The target is a barstar (barnase inhibitor) domain-containing protein from Ectothiorhodospira.

Target sequence: MLPEAIVEAVLHGTKPIIEAPLEGELEALMETLQARGLRVVRVDRAPVFDKDTLLHALYQSCGLPAWFGFNWDALADTLGDDEIHEAKSVVLVFGHFSLLRQRSPDTCDTFLDILADATDLPHGWVRQALLLN

Starting binder sequence: NEEEEEYTEEEQEENERELRRLLARAERLYAEKKAEGADEHEVRRIKFLIAWAKFLLEEKQFTRRAVEDIEERLNQ

A model of the two together, with the target as the first chain:
Amino acid sequence: MLPEAIVEAVLHGTKPIIEAPLEGELEALMETLQARGLRVVRVDRAPVFDKDTLLHALYQSCGLPAWFGFNWDALADTLGDDEIHEAKSVVLVFGHFSLLRQRSPDTCDTFLDILADATDLPHGWVRQALLLN
Amino acid sequence: NEEEEEYTEEEQEENERELRRLLARAERLYAEKKAEGADEHEVRRIKFLIAWAKFLLEEKQFTRRAVEDIEERLNQ
């Protein structure tokens, strides 16, 4: 998927979750989105390959509060809490999402279900999730 | 990956040695923090660093940046 198509989908599309191979440089894509005023959060700077690494990466990268409980219910609650981040203000980015899908498919499915639900919430702070490779 | 670096075999061996040293240090710190009853978020942070280091050793991903990132976080 070309970077230009991803930018268009983020700015004007109705697709909150985009899972695609990136046909370009991730840093350039992230800079382009940031220049448009979006809060872009790279989740997988350290490798994400199971539930523990996923939840810790989200905690660190999104600046989740100290009371975050590192479980699925806590994640679902925090994604919908507009006191943590402004509604629809955050673009989550994975650069190597296939690692999680390959190493922990059940965890990946659970995360995607939670993420889909969260992006449907009017007060949820995830605008888009870019699940790239 | 954010930009791959090309390393000589000697540089890869040095990075691996440092990563194994950091893993051993993290495992000792984890045991110490658990024994003293440190708070859950501190213990999870160290457990995360252990998981990261083990992943890199298993996948043979011995980058200078990863070594430096893990060491910096252990020093927090």

All structures and outcomes here are computed predictions rather than measurements.

## Candidate 1

Problem: The starting binder is the first parent sequence. Its Arg44 rests on target Phe70, and its Glu59 forms a salt bridge with target Arg103. Would changing arginine 44 to alanine and glutamate 59 to aspartate strengthen its grip?

Solution: No, the predicted grip is far weaker, with no reliable placement on the target. Either shortened side chain may fall short of its partner.

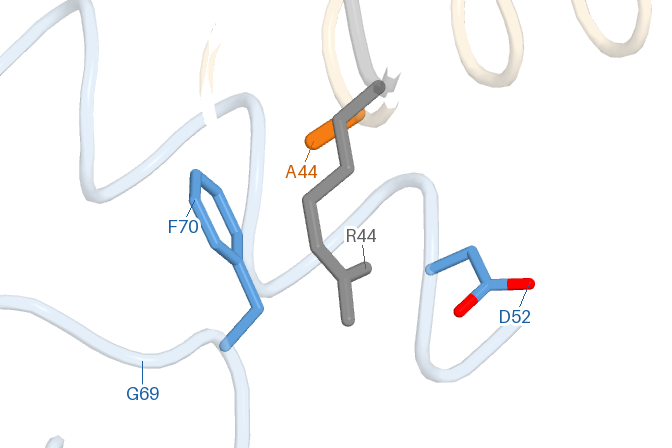
Arginine 44 to alanine beside target Asp52 and Phe70, with the old side chain gray, the new one orange and target residues blue. Dashes in these pictures mark polar contacts in a single prediction; the description keeps to bonds found in a majority of the models.

## Candidate 2

Problem: Binder Leu56 makes no lasting target contact. Is the effect of leucine 56 to tyrosine on affinity positive, negative, or null?

Solution: Negative, in the prediction. The tyrosine only grazes target Pro47, perhaps too little to offset a lost hydrogen bond between binder His41 and the backbone of target Phe68.

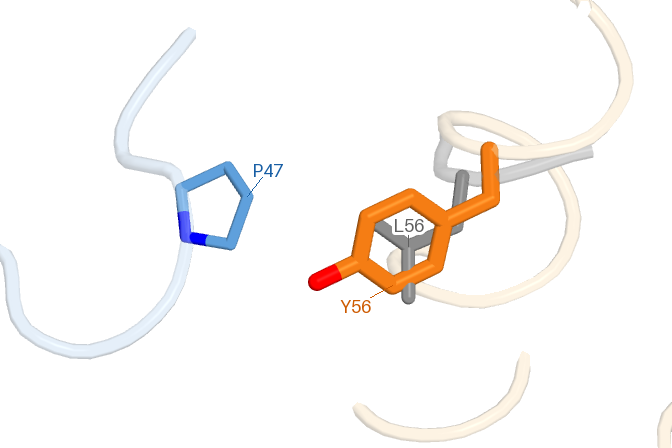
Leucine 56 to tyrosine beside target Pro47.

## Candidate 3

Problem: Binder Glu2 lies near the like-charged target Glu27, while binder Arg44 and Glu59 meet target Phe70 and Arg103. Does a variant with glutamate 2 to threonine, arginine 44 to lysine and glutamate 59 to isoleucine hold on more tightly?

Solution: Seemingly not; its modelled grip loosens greatly, and its position becomes uncertain. Isoleucine cannot form a salt bridge, which may outweigh any relief of charge repulsion.

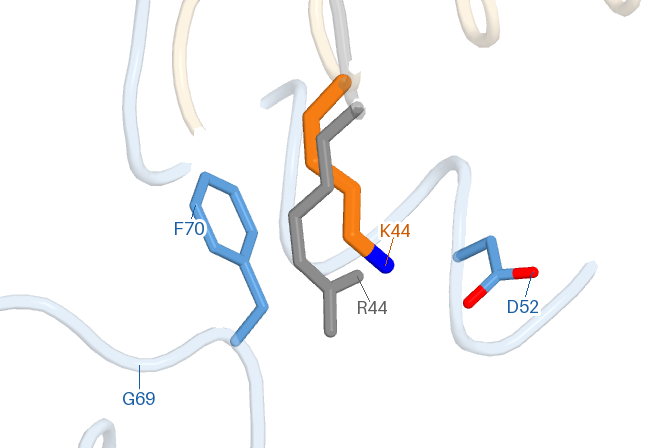
Arginine 44 to lysine near target Asp52 and Phe70.

## Candidate 4

Problem: Binder Glu40 has no stable partner, Ala51 brushes target Phe49 and Thr53, and binder Trp52 covers target Ala46 and Pro47. Are glutamate 40 to proline, alanine 51 to lysine and tryptophan 52 to isoleucine expected to increase affinity?

Solution: No; little change is expected, and the parent sequence stays. Lys51 forms salt bridges with target Asp50 and Asp52, and Ile52 keeps the tryptophan's partners. Binder His41's lost hydrogen bond to target Tyr59, or strain from proline in a helix, may cancel any gain.

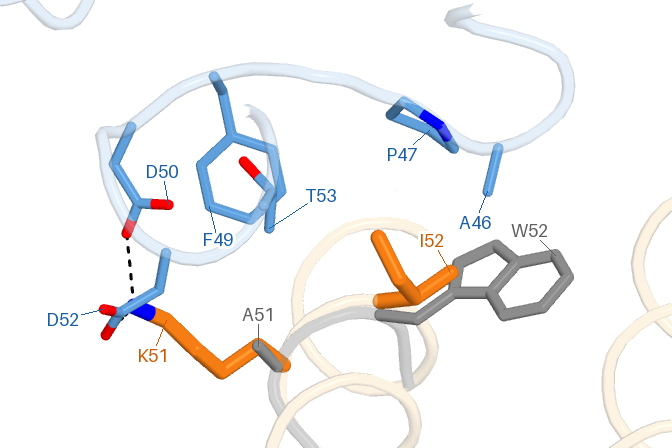
Tryptophan 52 to isoleucine and alanine 51 to lysine near target Pro47, Asp50 and Asp52.

## Candidate 5

Problem: Binder Asn1 grazes target His96, and binder Phe55 nestles against target Pro47, Phe49, Leu99 and Arg103. Do asparagine 1 to glycine and phenylalanine 55 to leucine improve on the parent sequence?

Solution: No, predicted binding takes a large step backward, with no dependable bound structure. Losing the well-packed ring is the likelier cause.

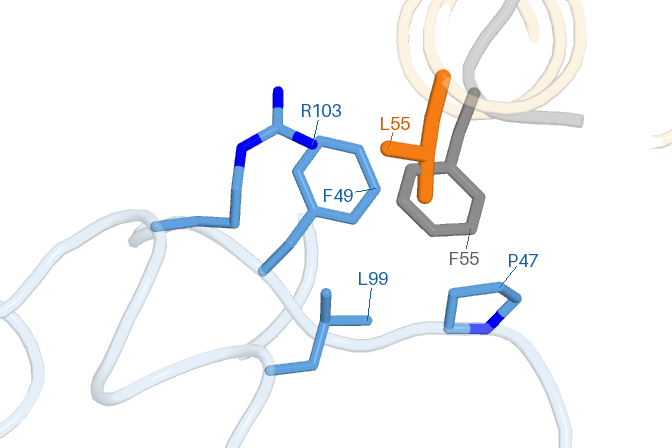
Phenylalanine 55 to leucine near target Pro47, Phe49 and Leu99.

## Candidate 6

Problem: Binder Arg45 skims target His56, binder Phe48 lies on target Ala46, Thr53 and His56, and binder Phe55 occupies the patch around target Phe49. Would arginine 45 to lysine, phenylalanine 48 to tyrosine and phenylalanine 55 to arginine strengthen the grip?

Solution: No, the computed grip weakens sharply, and no convincing complex emerges. A charge in the largely hydrophobic patch is a plausible cause, though no substitution is isolated.

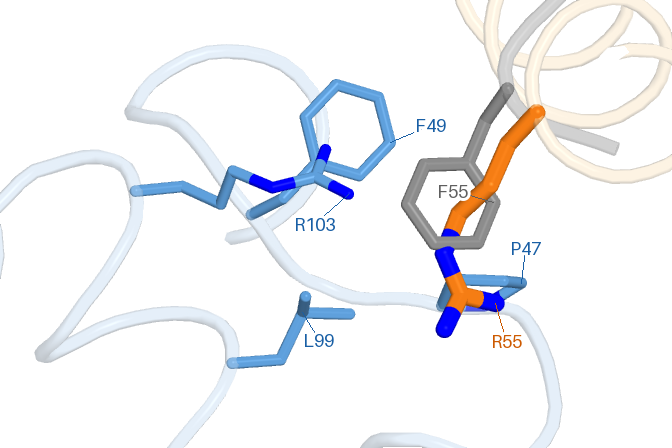
Phenylalanine 55 to arginine near target Phe49, Leu99 and Arg103.

## Candidate 7

Problem: Binder Arg45 and Phe55 again start beside target His56 and the Phe49 patch, respectively. Is the effect of arginine 45 to histidine with phenylalanine 55 to methionine positive, negative, or null?

Solution: Strongly negative for predicted affinity, leaving the binder's location unresolved. Methionine is hydrophobic, but its flexible chain may be a poor replacement for a flat ring.

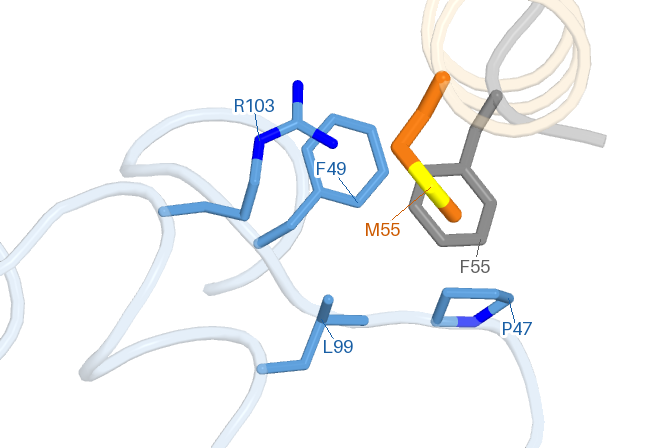
Phenylalanine 55 to methionine near target Pro47, Phe49 and Leu99.

## Candidate 8

Problem: Binder Phe55 contacts target Pro47, Phe49, Leu99 and Arg103. With only phenylalanine 55 to isoleucine, does the binder hold on more tightly?

Solution: Seemingly not; its predicted grip loosens drastically, with no trustworthy placement. This lone substitution ties the loss to position 55 and suggests that the patch needs phenylalanine's shape as well as its hydrophobicity.

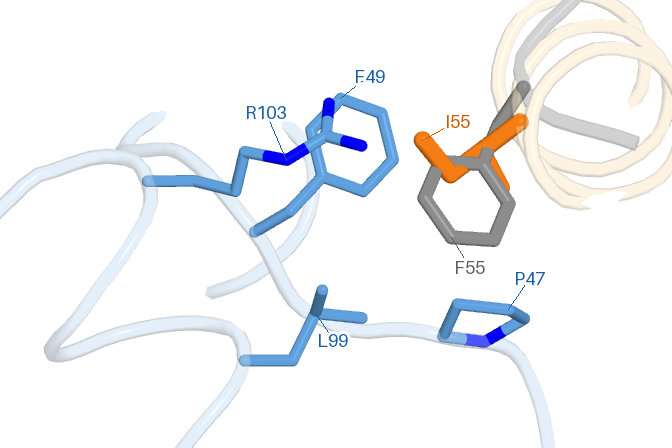
Phenylalanine 55 to isoleucine near target Pro47, Phe49 and Leu99.

## Candidate 9

Problem: Binder Gln12 has no regular target contact, and Ala51 lightly touches target Phe49 and Thr53. Are glutamine 12 to arginine and alanine 51 to leucine expected to increase affinity?

Solution: No; a decrease is expected. Leu51 settles against target Thr53 but offers no charge to the nearby aspartates, so added bulk seems insufficient. Binder Arg12 may also contribute.

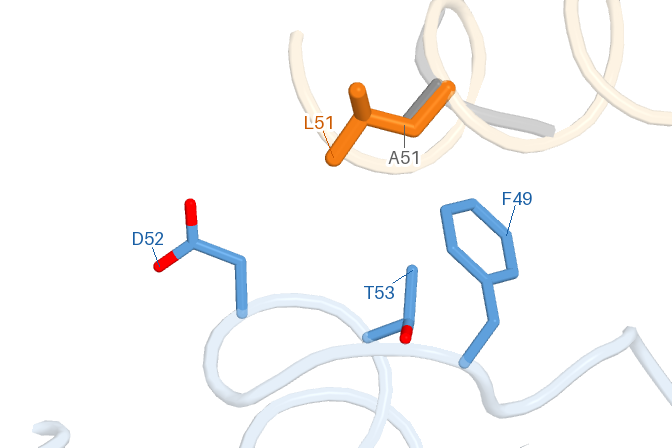
Alanine 51 to leucine near target Phe49, Asp52 and Thr53.

## Candidate 10

Problem: Binder Arg45 just reaches target His56, as binder Ala51 does target Phe49 and Thr53. Do arginine 45 to lysine and alanine 51 to lysine improve on the parent sequence?

Solution: Yes, predicted binding improves, and both substitutions enter the parent sequence. Lys45 leans on target His56, while binder Lys51 forms salt bridges with target Asp50 and Asp52 and lies along Thr53. Binder His41 loses its hydrogen bond to target Tyr59. Charge pairing probably helps, although the same bridges bring no net gain in candidate 4.

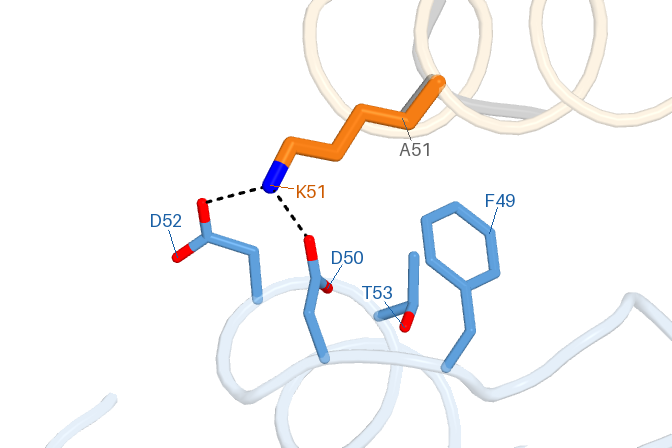
Alanine 51 to lysine near target Asp50, Asp52 and Thr53.

## Candidate 11

Problem: Binder His41 hydrogen-bonds to the backbone of target Ala66 and Phe68 and touches Phe70. Binder Trp52 covers target Ala46 and Pro47, and binder Leu56 lacks a steady partner. Would histidine 41 to leucine, tryptophan 52 to isoleucine and leucine 56 to tyrosine strengthen the grip?

Solution: Yes, modelled binding strengthens, and all three are carried forward. Leu41 meets target Tyr59 and Phe70, binder Ile52 keeps the tryptophan's partners, and binder Tyr56 rests on target Pro47. This packing may outweigh the lost backbone bonds and a lost salt bridge from binder Lys47 to target Asp52. Since Tyr56 alone hurts in candidate 2, it may need the room a smaller residue 52 leaves.

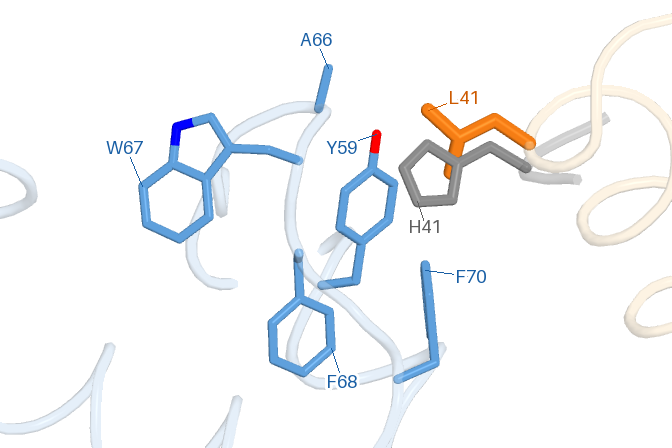
Histidine 41 to leucine near target Tyr59, Ala66 and Phe70.

## Candidate 12

Problem: Binder Phe48 now lies on target Thr53 and His56, and binder Ile52 on target Ala46 and Pro47. Is the effect of phenylalanine 48 to serine with isoleucine 52 to methionine positive, negative, or null?

Solution: Very negative for computed affinity, with no credible bound arrangement. Serine is probably too small to cover the surface beneath the ring, though methionine may share responsibility.

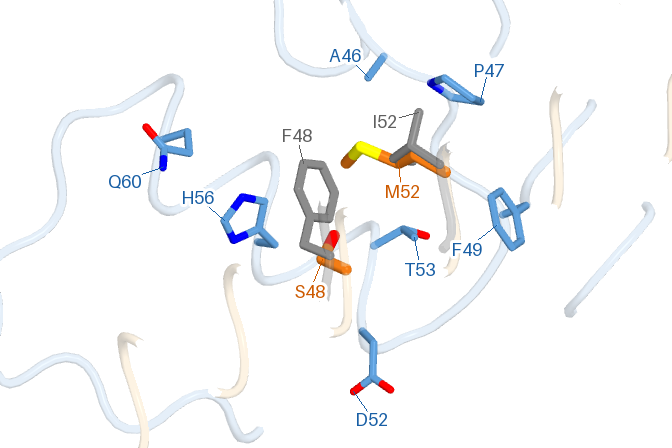
Isoleucine 52 to methionine and phenylalanine 48 to serine near target Pro47, Thr53 and His56.

## Candidate 13

Problem: Binder Phe48 still sits against target Thr53 and His56. Does the phenylalanine 48 to tyrosine variant hold on more tightly?

Solution: Seemingly yes, by prediction, and Tyr48 joins the parent sequence. Its ring touches the same residues, so the contacts do not explain the gain. The hydroxyl may suit this partly polar surface, which would point to the other substitutions for candidate 6's loss.

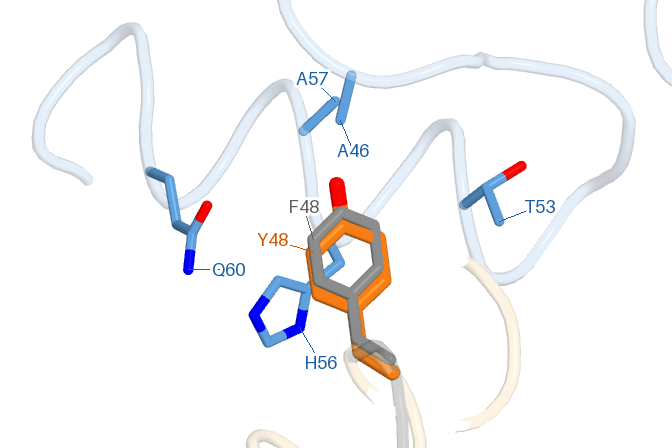
Phenylalanine 48 to tyrosine near target Thr53, His56 and Gln60.

## Candidate 14

Problem: Binder Tyr48 meets target Thr53 and His56, binder Lys51 pairs with target Asp50 and Asp52, and binder Ile52 touches target Ala46 and Pro47. Are tyrosine 48 to asparagine, lysine 51 to threonine and isoleucine 52 to tyrosine expected to increase affinity?

Solution: No; a large decrease is expected, and the binder cannot be placed reliably. Removing both the ring at 48 and the charge at 51 probably strips away too much of the interface.

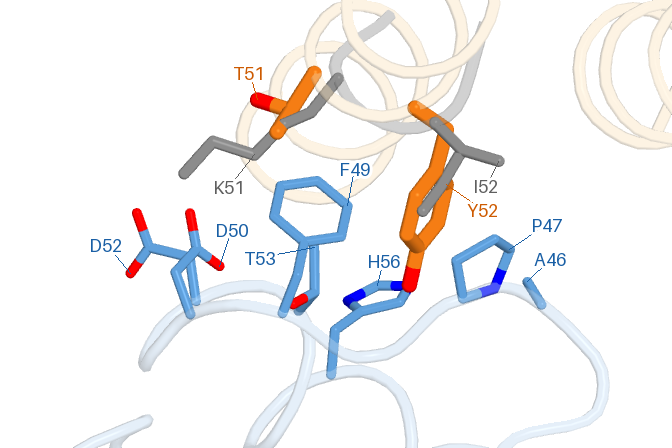
Isoleucine 52 to tyrosine and lysine 51 to threonine near target Pro47, Asp50 and Asp52.

## Candidate 15

Problem: Binder Arg44 touches target Phe70, binder Tyr48 touches target Thr53 and His56, and binder Tyr56 touches target Pro47. Do arginine 44 to glutamate, tyrosine 48 to histidine and tyrosine 56 to tryptophan improve on the parent sequence?

Solution: No, they are a major step backward in predicted binding. Both new rings keep the old partners, but Glu44 leaves target Phe70 and merely brushes target His56, against which binder Lys45 no longer packs. A negative charge near target Asp52 may also be unfavorable.

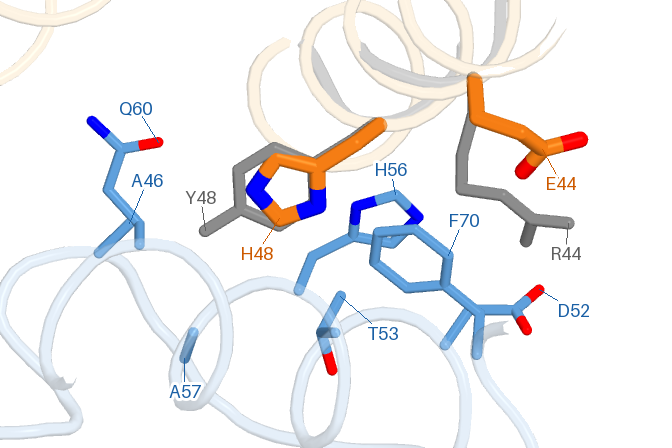
Tyrosine 48 to histidine and arginine 44 to glutamate near target Asp52, His56 and Phe70.

## Candidate 16

Problem: Binder Leu41 contacts target Tyr59 and Phe70, binder Lys51 bridges target Asp50 and Asp52, and binder Phe55 meets target Pro47, Phe49 and Leu99. Would leucine 41 to aspartate, lysine 51 to threonine and phenylalanine 55 to tryptophan strengthen the grip?

Solution: No, the modelled grip is much weaker. Asp41 makes no lasting contact, and Thr51 retains only target Phe49. Binder Trp55 keeps the old ring's partners, so the lost packing and salt bridges are likelier causes.

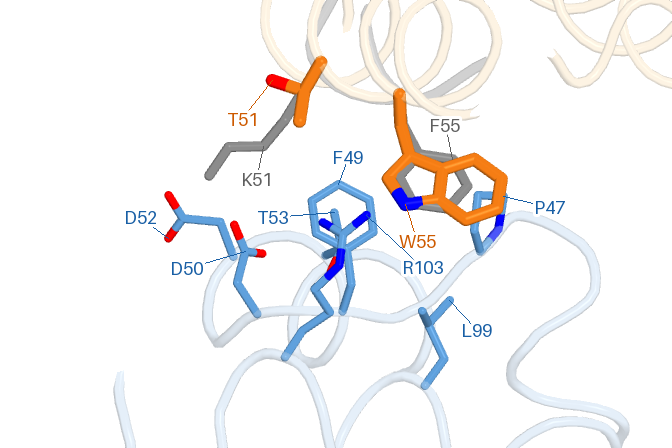
Phenylalanine 55 to tryptophan and lysine 51 to threonine near target Phe49, Asp50 and Asp52.

## Candidate 17

Problem: Binder Glu4 and Glu6 lie in a loop without persistent target contacts. Is the effect of glutamate 4 to methionine with glutamate 6 to asparagine positive, negative, or null?

Solution: Essentially null for predicted affinity, so neither is kept. The new side chains do not engage the target either, which probably explains the result.

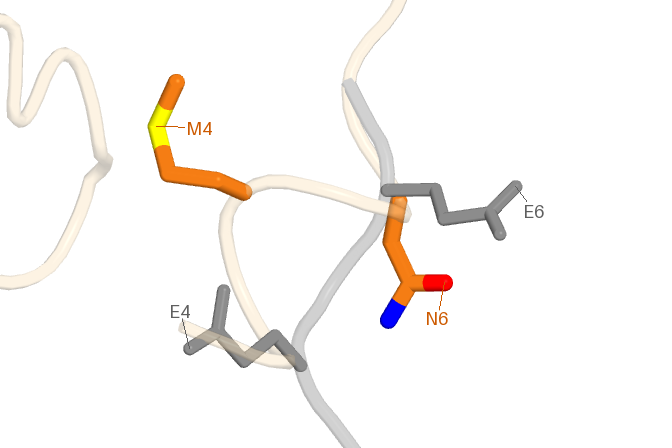
Glutamate 4 to methionine and glutamate 6 to asparagine, with the old binder overlaid on the new pose and no target residue close enough to draw.

## Candidate 18

Problem: Binder Asn1 now grazes target Glu25, and binder Phe55 rests on target Pro47, Phe49 and Leu99. Does a variant with asparagine 1 to tyrosine and phenylalanine 55 to leucine hold on more tightly?

Solution: Seemingly not; its computed grip loosens. Tyr1 reaches target Pro47, and binder Lys47 and Glu58 gain salt bridges to target Asp52 and Arg103, respectively. However, binder Leu55 misses target Leu99, suggesting that filling this patch matters more than those additions.

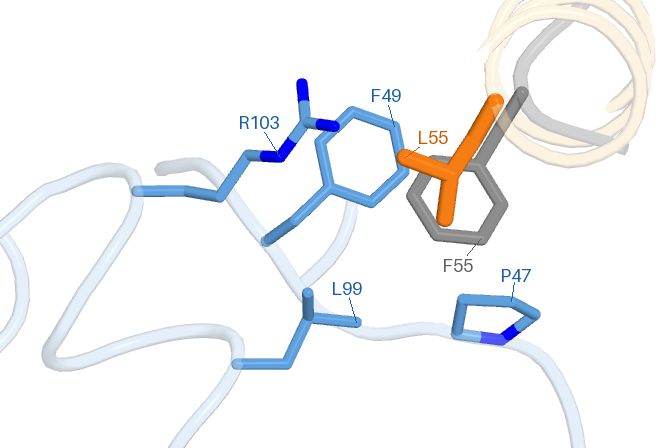
Phenylalanine 55 to leucine near target Pro47, Phe49 and Leu99.

## Candidate 19

Problem: Binder Tyr48 lies on target Thr53 and His56, and binder Tyr56 on target Pro47. Are tyrosine 48 to phenylalanine and tyrosine 56 to valine expected to increase affinity?

Solution: No; a steep decrease is expected. Both positions keep their partners, but the binder shifts and gains contacts, including a salt bridge from its Glu3 to target Arg42. The contacts leave the loss unexplained, though it agrees with candidate 13's preference for Tyr48.

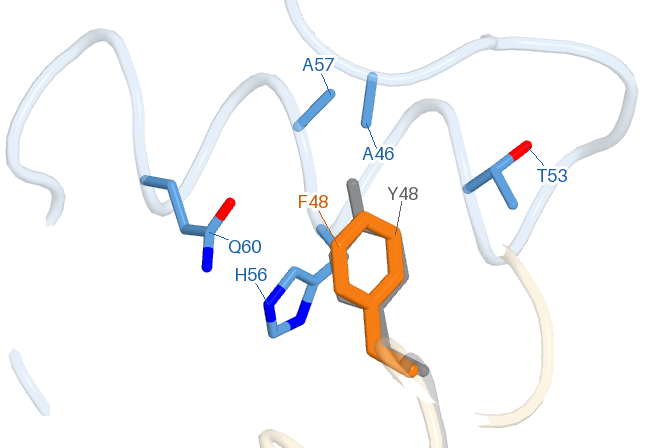
Tyrosine 48 to phenylalanine near target Thr53, His56 and Gln60.

## What the predictions favor

The best design is candidate 13, predicted to bind far better than the start. It carries histidine 41 to leucine, arginine 45 to lysine, phenylalanine 48 to tyrosine, alanine 51 to lysine, tryptophan 52 to isoleucine and leucine 56 to tyrosine.

Final binder sequence: NEEEEEYTEEEQEENERELRRLLARAERLYAEKKAEGADELEVRKIKYLIKIAKFYLEEKQFTRRAVEDIEERLNQ

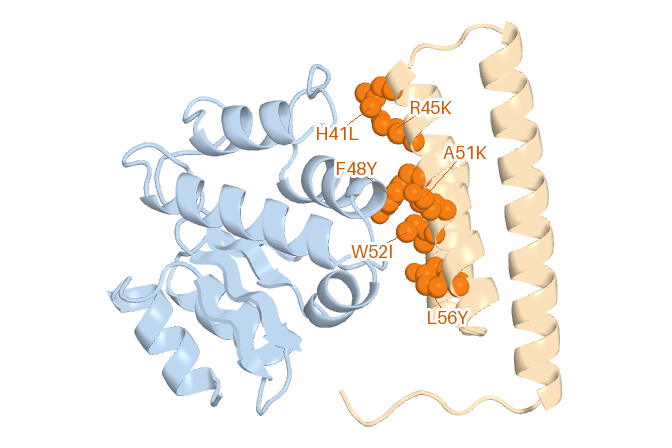
The final complex, with the target pale blue, the binder pale orange and side chains that differ from the start as orange spheres.

The binder's second helix carries nearly all of the confidently modelled interface. The predictions most clearly favor phenylalanine at 55, against target Pro47, Phe49 and Leu99, and tyrosine at 48, against target Thr53 and His56.

Other preferences rest on combined substitutions. They favor lysine at 51 for target Asp50 and Asp52, lysine at 45 for target His56, and leucine at 41 for target Tyr59 and Phe70. Around target Pro47, they favor isoleucine at 52 with tyrosine at 56, though not that tyrosine alone. Binder Arg44 and Glu59, which meet target Phe70 and Arg103, also seem worth keeping.

The predictions argue against non-aromatic residues at 55, small polar residues at 48 and, more tentatively, acidic residues at 41 or 44 and removing the charge at 51.